Target, hydrogenase maturation factor HypA from the Bacteroidota/Chlorobiota group: MHELSIAEQILDIANEYSERENVKAVQEIELEIGSLSGIEVDALTFALDVVTKNTVLHNAKVTIIDVPARARCESCSHEFLLEDFFSPCPECGAFQTETIQGQELRVKSLIVNDG

Starting nanobody, numbered sequentially rather than by an antibody scheme: QVQLVESGGGVVQPGRSLRLSCAASGFTSSIYAMGWYRQAPGKQRELVARILTRKGSTNYADSVKGRFTISRDNSKNTMYLQMNSLKPEDTAVYYCAASEDLFTIREYDYWGQGTQVTVSS

A model of the two together, with the target as the first chain:
Amino acid sequence: MHELSIAEQILDIANEYSERENVKAVQEIELEIGSLSGIEVDALTFALDVVTKNTVLHNAKVTIIDVPARARCESCSHEFLLEDFFSPCPECGAFQTETIQGQELRVKSLIVNDG
Amino acid sequence: QVQLVESGGGVVQPGRSLRLSCAASGFTSSIYAMGWYRQAPGKQRELVARILTRKGSTNYADSVKGRFTISRDNSKNTMYLQMNSLKPEDTAVYYCAASEDLFTIREYDYWGQGTQVTVSS
């Protein structure tokens, strides 16, 4: 399960951080997830609920930060928001574009009380 | 200068094994994560296996669980991927990756050049 594996990776990160910082419990985790990441947020949230029981993330608030997709036109270098999966450059009409954000999948922060 | 160099790729028959190596050099600070990614023609690059360097925690793609094993030799700055029971679906370019940022899930900072693995019937 794609989202389950990602949830397990998030837990591994939280465990490594908590051991390094001598943290017993995490209050909140912020995740950055791009609109073109291929991640189903509801499935990831469900997977996190399952894998975090009896862990440092137990009862942690999970905050999802959506990162909208952006592209740069290869013809005119204009940067623009991607409204759907395959959009032409609004400045020049070219379809030759490079996605420069919107595929993010990362832990943005862990919020703890004893730090 | 940080460098990652893969080796051990090749052409093998289904059911056979290969062992990939990734030699890491030029790192002067902590590497928090290392991993193997692969990209088949027409597909996005995908995680195969990851190891966190301090505790050795591992994570695998579902498609390779039980067949592939990631490991690391701390004394040689070398990471390995043991690939058993290879299938044609495992055909891809395999990339070694490393990150100095613990919070990275798939946006690694350093990548190798890749090594081709071909499993042909």
């Amino acid at each position: 399960m794609h989202e389950l594996s990602i949830a397990e990776q998030i837990l591994d990160i939280a465990n490594e951080y908590s051991e390094r910082e001598n943290v017993k419990a995490v209050q909140e985790i912020e995740l950055e997830i791009g609109s073109l990441s291929g991640i189903e947020v509801d499935a990831l949230t469900f997977a996190l609920d399952v894998v975090t029981k009896n862990t440092v993330l137990h009862n942690a608030k999970v905050t999802i930060i959506d990162v909208p997709a952006r592209a740069r036109c290869e013809s005119c270098s204009h940067e623009f928001l991607l409204e759907d999966f395959f959009s032409p450059c609004p400045e020049c009409g070219a379809f030759q574009t490079e996605t420069i954000q919107g595929q993010e999948l990362r832990v943005k922060s862990l919020i703890v009380n004893d730090g | 200068q940080v460098q990652l160099v893969e080796s051990g790729g090749g052409v093998v028959q289904p059911g056979r094994s290969l062992r990939l190596s990734c030699a890491a050099s030029g790192f002067t600070s902590s590497i928090y994560a290392m991993g193997w990614y692969r990209q088949a023609p027409g597909k996005q690059r995908e995680l195969v296996a990851r190891i966190l360097t301090r505790k050795g925690s591992t994570n695998y793609a579902d498609s390779v669980k039980g067949r592939f094993t990631i490991s690391r030799d701390n004394s040689k700055n070398t990471m390995y991927l043991q690939m058993n029971s290879l299938k044609p679906e495992d055909t891809a370019v395999y990339y070694c990756a490393a990150s100095e940022d613990l919070f990275t899930i798939r946006e690694y900072d350093y990548w190798g050049q890749g090594t081709q693995v071909t499993v042909s019937s």

All structures and binding effects described here were predicted by computation, not measured.

## Variant 1: Asn59→Gln, Glu107→Asn

Binder Asn59, in CDR2, hydrogen-bonded to target Ser5 and touched Gln9, while binder Glu107, in CDR3, lay against target Glu104. Replacing both was predicted to be very harmful. No reliable complex emerged, and neither substitution could be blamed alone. The starting nanobody remained the current lead.

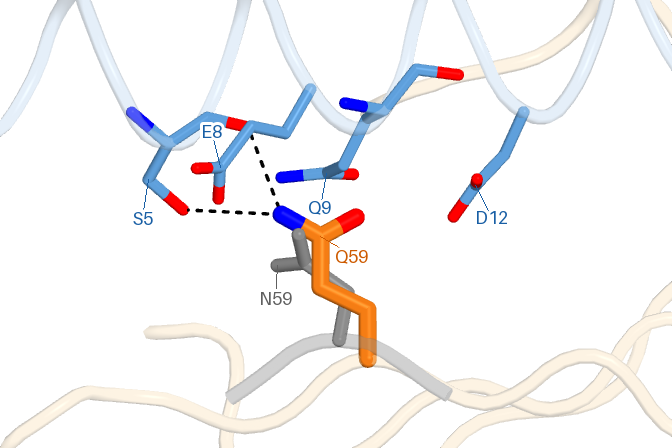
Asn59→Gln near target Ser5 and Gln9, with the old side chain gray, the new one orange and target residues blue. These views use one predicted model apiece and draw its polar contacts as dashes; a bond that most other predictions lack is treated as absent in the text.

## Variant 2: Phe103→Leu

In CDR3, Phe103 contacted target Ile13 and Tyr17 on a helix and the stretch from Val107 to Leu110, forming a backbone hydrogen bond with Val107. Predicted binding was much weaker with leucine. The nanobody could not be placed with confidence, perhaps because leucine was too small to bridge helix and strand.

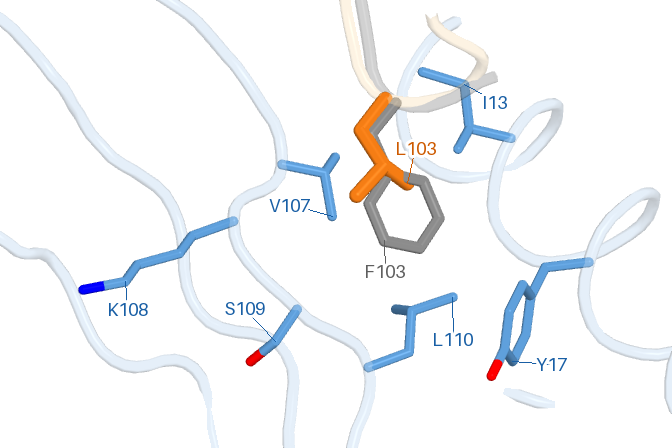
Phe103→Leu among target Ile13, Tyr17, Val107 and Leu110.

## Variant 3: Glu107→Lys

This substitution reversed the binder's negative charge beside target Glu104. Predicted affinity decreased. Opposite charges usually attract, but the binding geometry became uncertain, suggesting that charge alone did not govern this position.

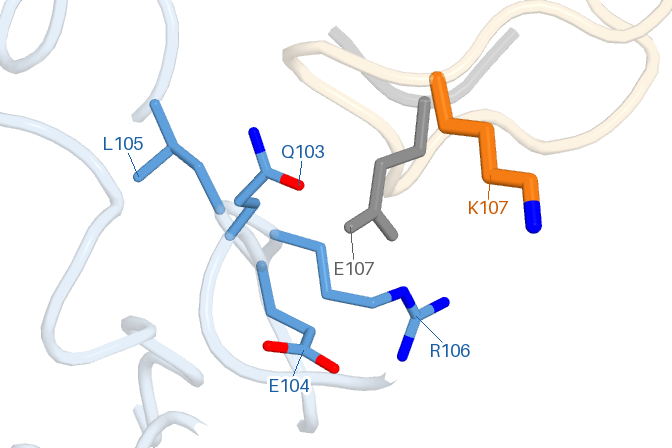
Glu107→Lys beside target Glu104 and Arg106.

## Variant 4: Leu102→Trp, Phe103→Ile

Binder Leu102 rested on target Glu16 and Tyr17, next to the hydrophobic patch occupied by binder Phe103. The double substitution was predicted to be highly damaging. No dependable structure resulted. Losing the phenyl ring probably contributed, as in variant 2, although the bulky tryptophan may also have interfered.

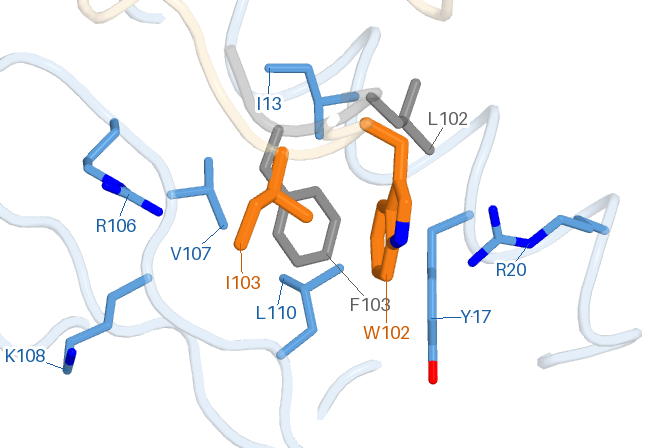
Leu102→Trp and Phe103→Ile near target Ile13, Tyr17 and Val107.

## Variant 5: Arg54→Glu

Arg54, in CDR2, lay across target Glu16 and Arg20. Glutamate was predicted to be neutral and was not carried forward. It kept contact with Glu16 and added a backbone hydrogen bond there, but lost Arg20, so gain and loss may have cancelled.

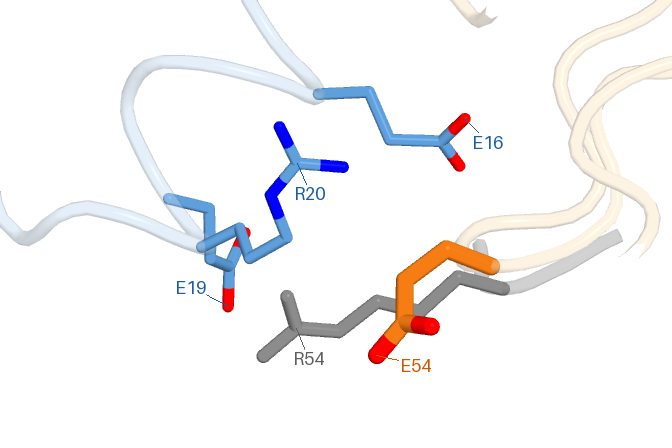
Arg54→Glu facing target Glu16, Glu19 and Arg20.

## Variant 6: Ser57→Tyr, Ile105→Ser

Binder Ser57 touched target Asp12, and binder Ile105 nestled against target Ile10, Leu105 and Arg106. Predicted affinity decreased sharply. There was no trustworthy complex to inspect, but either crowding at 57 or lost hydrophobic packing at 105 was a plausible cause.

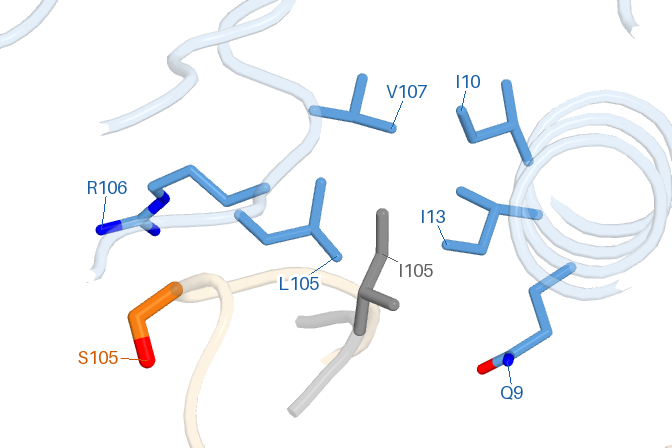
Ile105→Ser, overlaid on the current lead's pose, near target Ile10, Ile13 and Leu105.

## Variant 7: Ser57→Asp, Arg106→Lys

Binder Ser57 sat by target Asp12, while binder Arg106 touched target Leu105 and hydrogen-bonded to the backbones of Ser37 and Gln103. Together the substitutions were predicted to be strongly deleterious, and the binding mode was unresolved. Aspartate may have repelled Asp12, and lysine may have failed to replace arginine's hydrogen bonds.

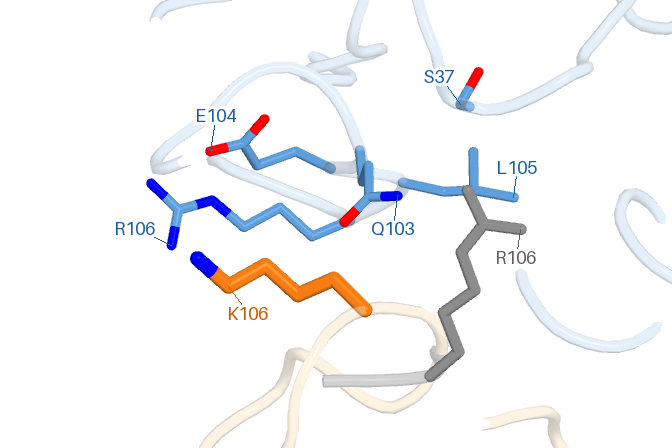
Binder Arg106→Lys near target Ser37, Gln103 and Leu105.

## Variant 8: Glu107→Arg

Arginine replaced the binder glutamate lying against target Glu104. Predicted binding was far weaker, with no convincing placement on the target. Both positive residues had now fared poorly here, possibly because target Arg106 was also nearby.

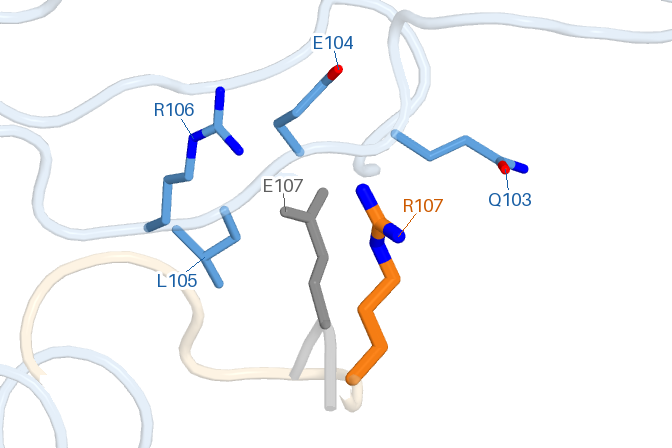
Glu107→Arg beside target Glu104 and Arg106.

## Variant 9: Arg54→Tyr, Glu107→Pro

Binder Arg54 contacted target Glu16 and Arg20, and binder Glu107 faced the like-charged target Glu104. This pair was predicted to be beneficial, and the variant became the current lead.

Tyr54 kept both contacts and added a backbone hydrogen bond to Glu16, while Pro107 touched Glu104 without charge repulsion. Binder Leu102 and Ile105 both reached target Ile13, although CDR3 lost contacts with target Gln103, Arg106 and Lys108. Proline may have stiffened the loop in a useful shape, but neither substitution was tested alone.

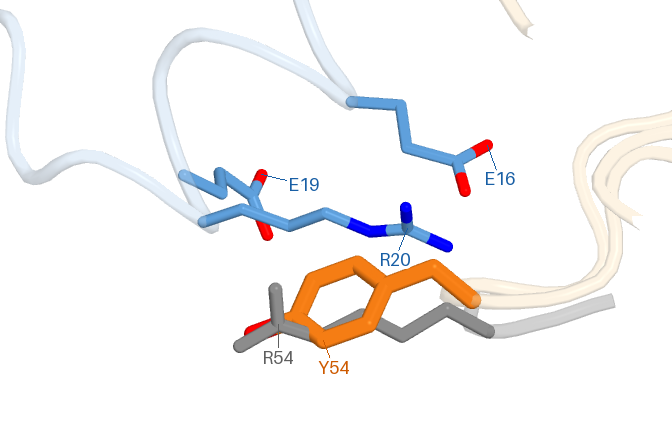
Arg54→Tyr facing target Glu16 and Arg20.

## Variant 10: Arg106→Trp, Pro107→Gly

Binder Arg106 now hydrogen-bonded to the backbones of target Ser37 and Leu105, and binder Pro107 met target Glu104. Changing both was predicted to be harmful. Trp106 retained the bond and packing with Leu105 but lost Ser37, and Gly107 made no lasting contact. Glycine's flexibility may have loosened the loop.

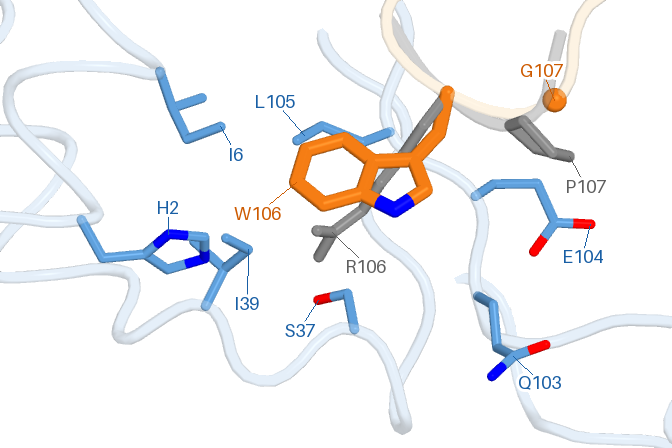
Arg106→Trp and Pro107→Gly near target Ser37, Glu104 and Leu105.

## Variant 11: Thr58→Ser, Phe103→Tyr

Binder Thr58 only grazed target Asp12, whereas binder Phe103 fitted among target Ile13, Tyr17, Val107 and Leu110. A large decrease in predicted affinity followed. Ser58 remained peripheral, but Tyr103 lost Tyr17 and Leu110. A hydroxyl ill suited to this hydrophobic patch seemed the likelier cause, though its effect was not isolated.

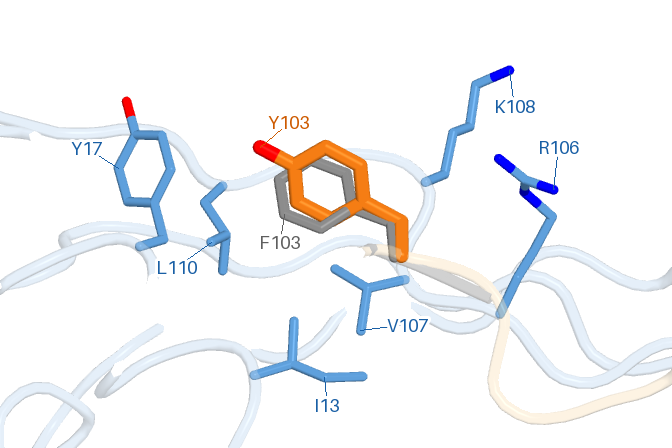
Phe103→Tyr among target Ile13, Tyr17, Val107 and Leu110.

## Variant 12: Asn59→Tyr, Asp101→Trp

Binder Asn59 hydrogen-bonded to target Ser5, and binder Asp101 formed a salt bridge with target Arg106. The two aromatics were predicted to be severely damaging. No reliable arrangement was found, perhaps because large rings could not reproduce those short polar links.

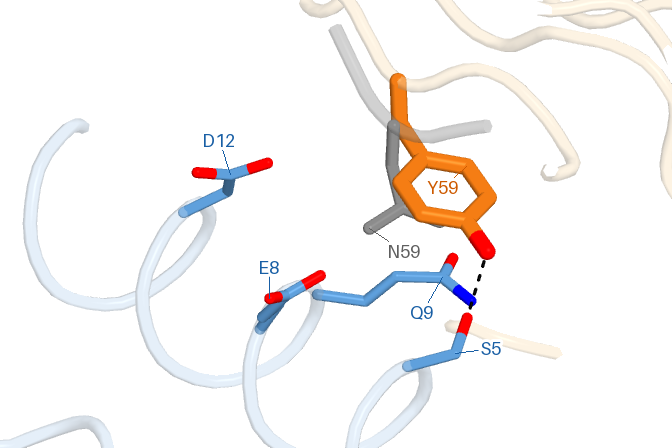
Asn59→Tyr near target Ser5, Glu8 and Gln9.

## Variant 13: Tyr54→Arg, Lys55→Gly

Binder Tyr54 covered target Glu16 and Arg20, and its neighbor Lys55 made a salt bridge with target Glu19. Predicted binding was much weaker, and the complex was poorly defined. Since the starting nanobody had accommodated Arg54, suspicion fell more on glycine, which could not form the bridge.

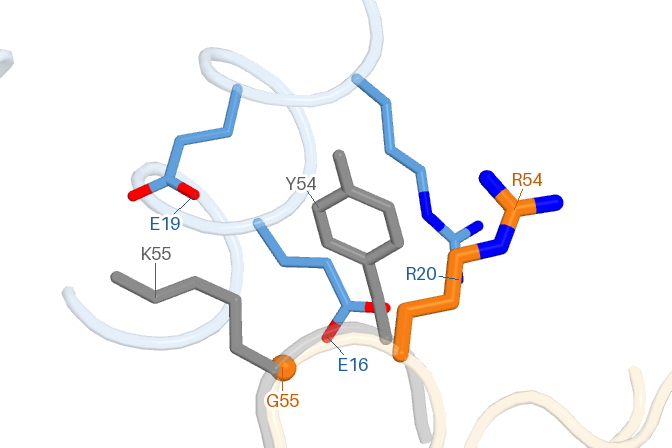
Tyr54→Arg and Lys55→Gly, overlaid on the current lead's pose, near target Glu16, Glu19 and Arg20.

## Variant 14: Arg106→Tyr

Binder Arg106 lay against target Leu105 and reached the backbone of Ser37. Tyrosine was predicted to be highly advantageous, making this variant the current lead. Tyr106 gave up the Ser37 hydrogen bond, kept the backbone bond to Leu105, and packed against both Leu105 and Gln103. A flat ring probably suited this strand edge better than a flexible, charged chain.

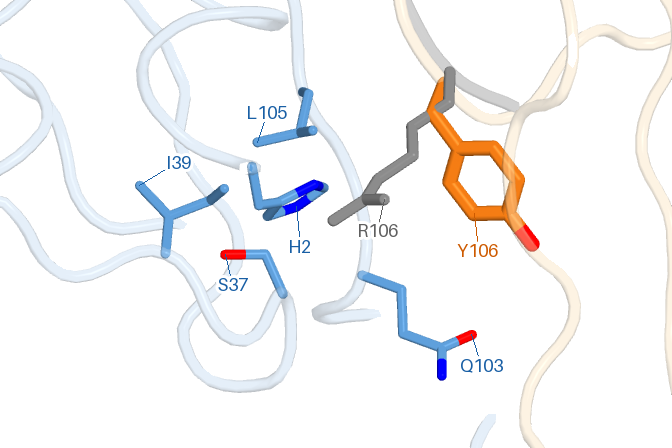
Arg106→Tyr near target Ser37, Gln103 and Leu105.

## Variant 15: Leu52→Tyr, Leu102→Met

Binder Leu52 touched target Asp12 and Glu16, and binder Leu102 touched target Ile13, Glu16 and Tyr17. The combination was predicted to be very deleterious. Tyr52 gained Ile13 as Met102 lost it. Binder Arg50 also lost its salt bridge to target Asp12, and binder Asn59 its hydrogen bonds to target Ser5 and Glu8. The larger ring may have displaced CDR2 along the helix.

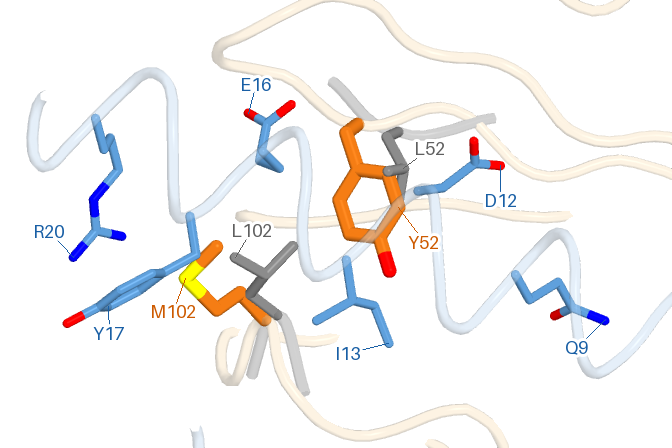
Leu52→Tyr and Leu102→Met along target Asp12, Ile13, Glu16 and Tyr17.

## Variant 16: Arg50→Tyr

Arg50, in CDR2, formed a salt bridge with target Asp12. Tyrosine was predicted to be tolerated, leaving the current lead unchanged. Tyr50 hydrogen-bonded to Asp12 and touched Gln9, and other CDR2 residues gained contacts, but binder Asn59 lost target Ser5 and Gln9. The exchanges apparently balanced.

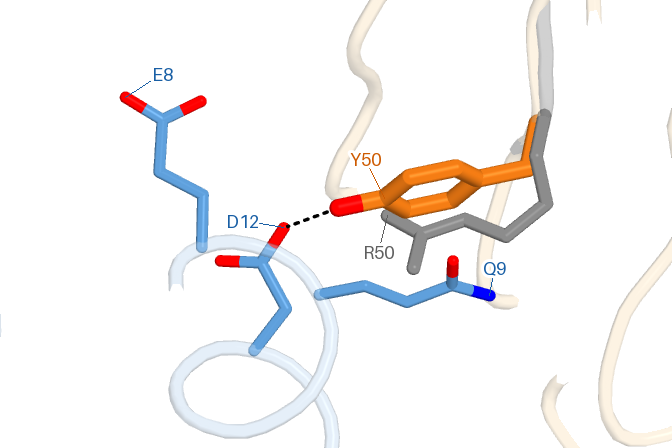
Arg50→Tyr beside target Glu8, Gln9 and Asp12.

## Variant 17: Tyr32→Glu, Lys55→Arg

Tyr32, in CDR1, leaned on target Arg20, and binder Lys55 paired with target Glu19. Predicted affinity increased, and both substitutions were kept. Glu32 formed a salt bridge with Arg20, despite lying near the negative target Glu16. Arg55 preserved the Glu19 bridge and also touched Glu16. Better charge matching was a likely reason, although the two contributions could not be separated.

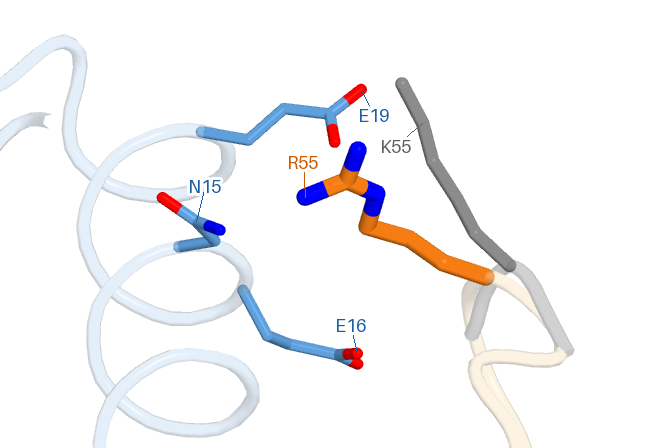
Lys55→Arg near target Asn15, Glu16 and Glu19.

## What the predictions favor

Variant 17 ranked best overall, with far stronger predicted binding than the start. It carried Tyr32→Glu, Arg54→Tyr, Lys55→Arg, Arg106→Tyr and Glu107→Pro.

Final sequence: QVQLVESGGGVVQPGRSLRLSCAASGFTSSIEAMGWYRQAPGKQRELVARILTYRGSTNYADSVKGRFTISRDNSKNTMYLQMNSLKPEDTAVYYCAASEDLFTIYPYDYWGQGTQVTVSS

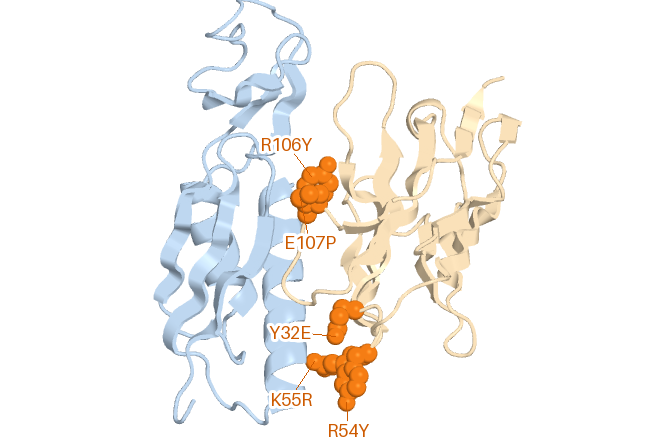
The final complex, with HypA pale blue, the nanobody pale orange and side chains that differ from the start as orange spheres.

The predictions favored a hydrophobic CDR3 lodged between HypA's helix and strand. Binder Leu102, Phe103 and Ile105 converged on target Ile13, while backbone hydrogen bonds tied the loop to target Leu105 and Val107. Phenylalanine was preferred at binder position 103, and tyrosine at 106 gave the only predicted gain traceable to one substitution. Proline at 107 was favored together with tyrosine at 54.

Along the helix's polar face, the preference was for complementary partners: Asn59 for target Ser5 and Glu8, arginine or tyrosine at 50 for target Asp12, a positive residue at 55 for target Glu19 and, alongside Arg55, glutamate at 32 for target Arg20.

The predictions argued most directly against replacing binder Phe103 or putting a positive charge at 107. Paired substitutions also cautioned, less conclusively, against glycine at 55 or 107, serine at 105, aspartate at 57, and bulky rings at 52, 57, 59 or 101.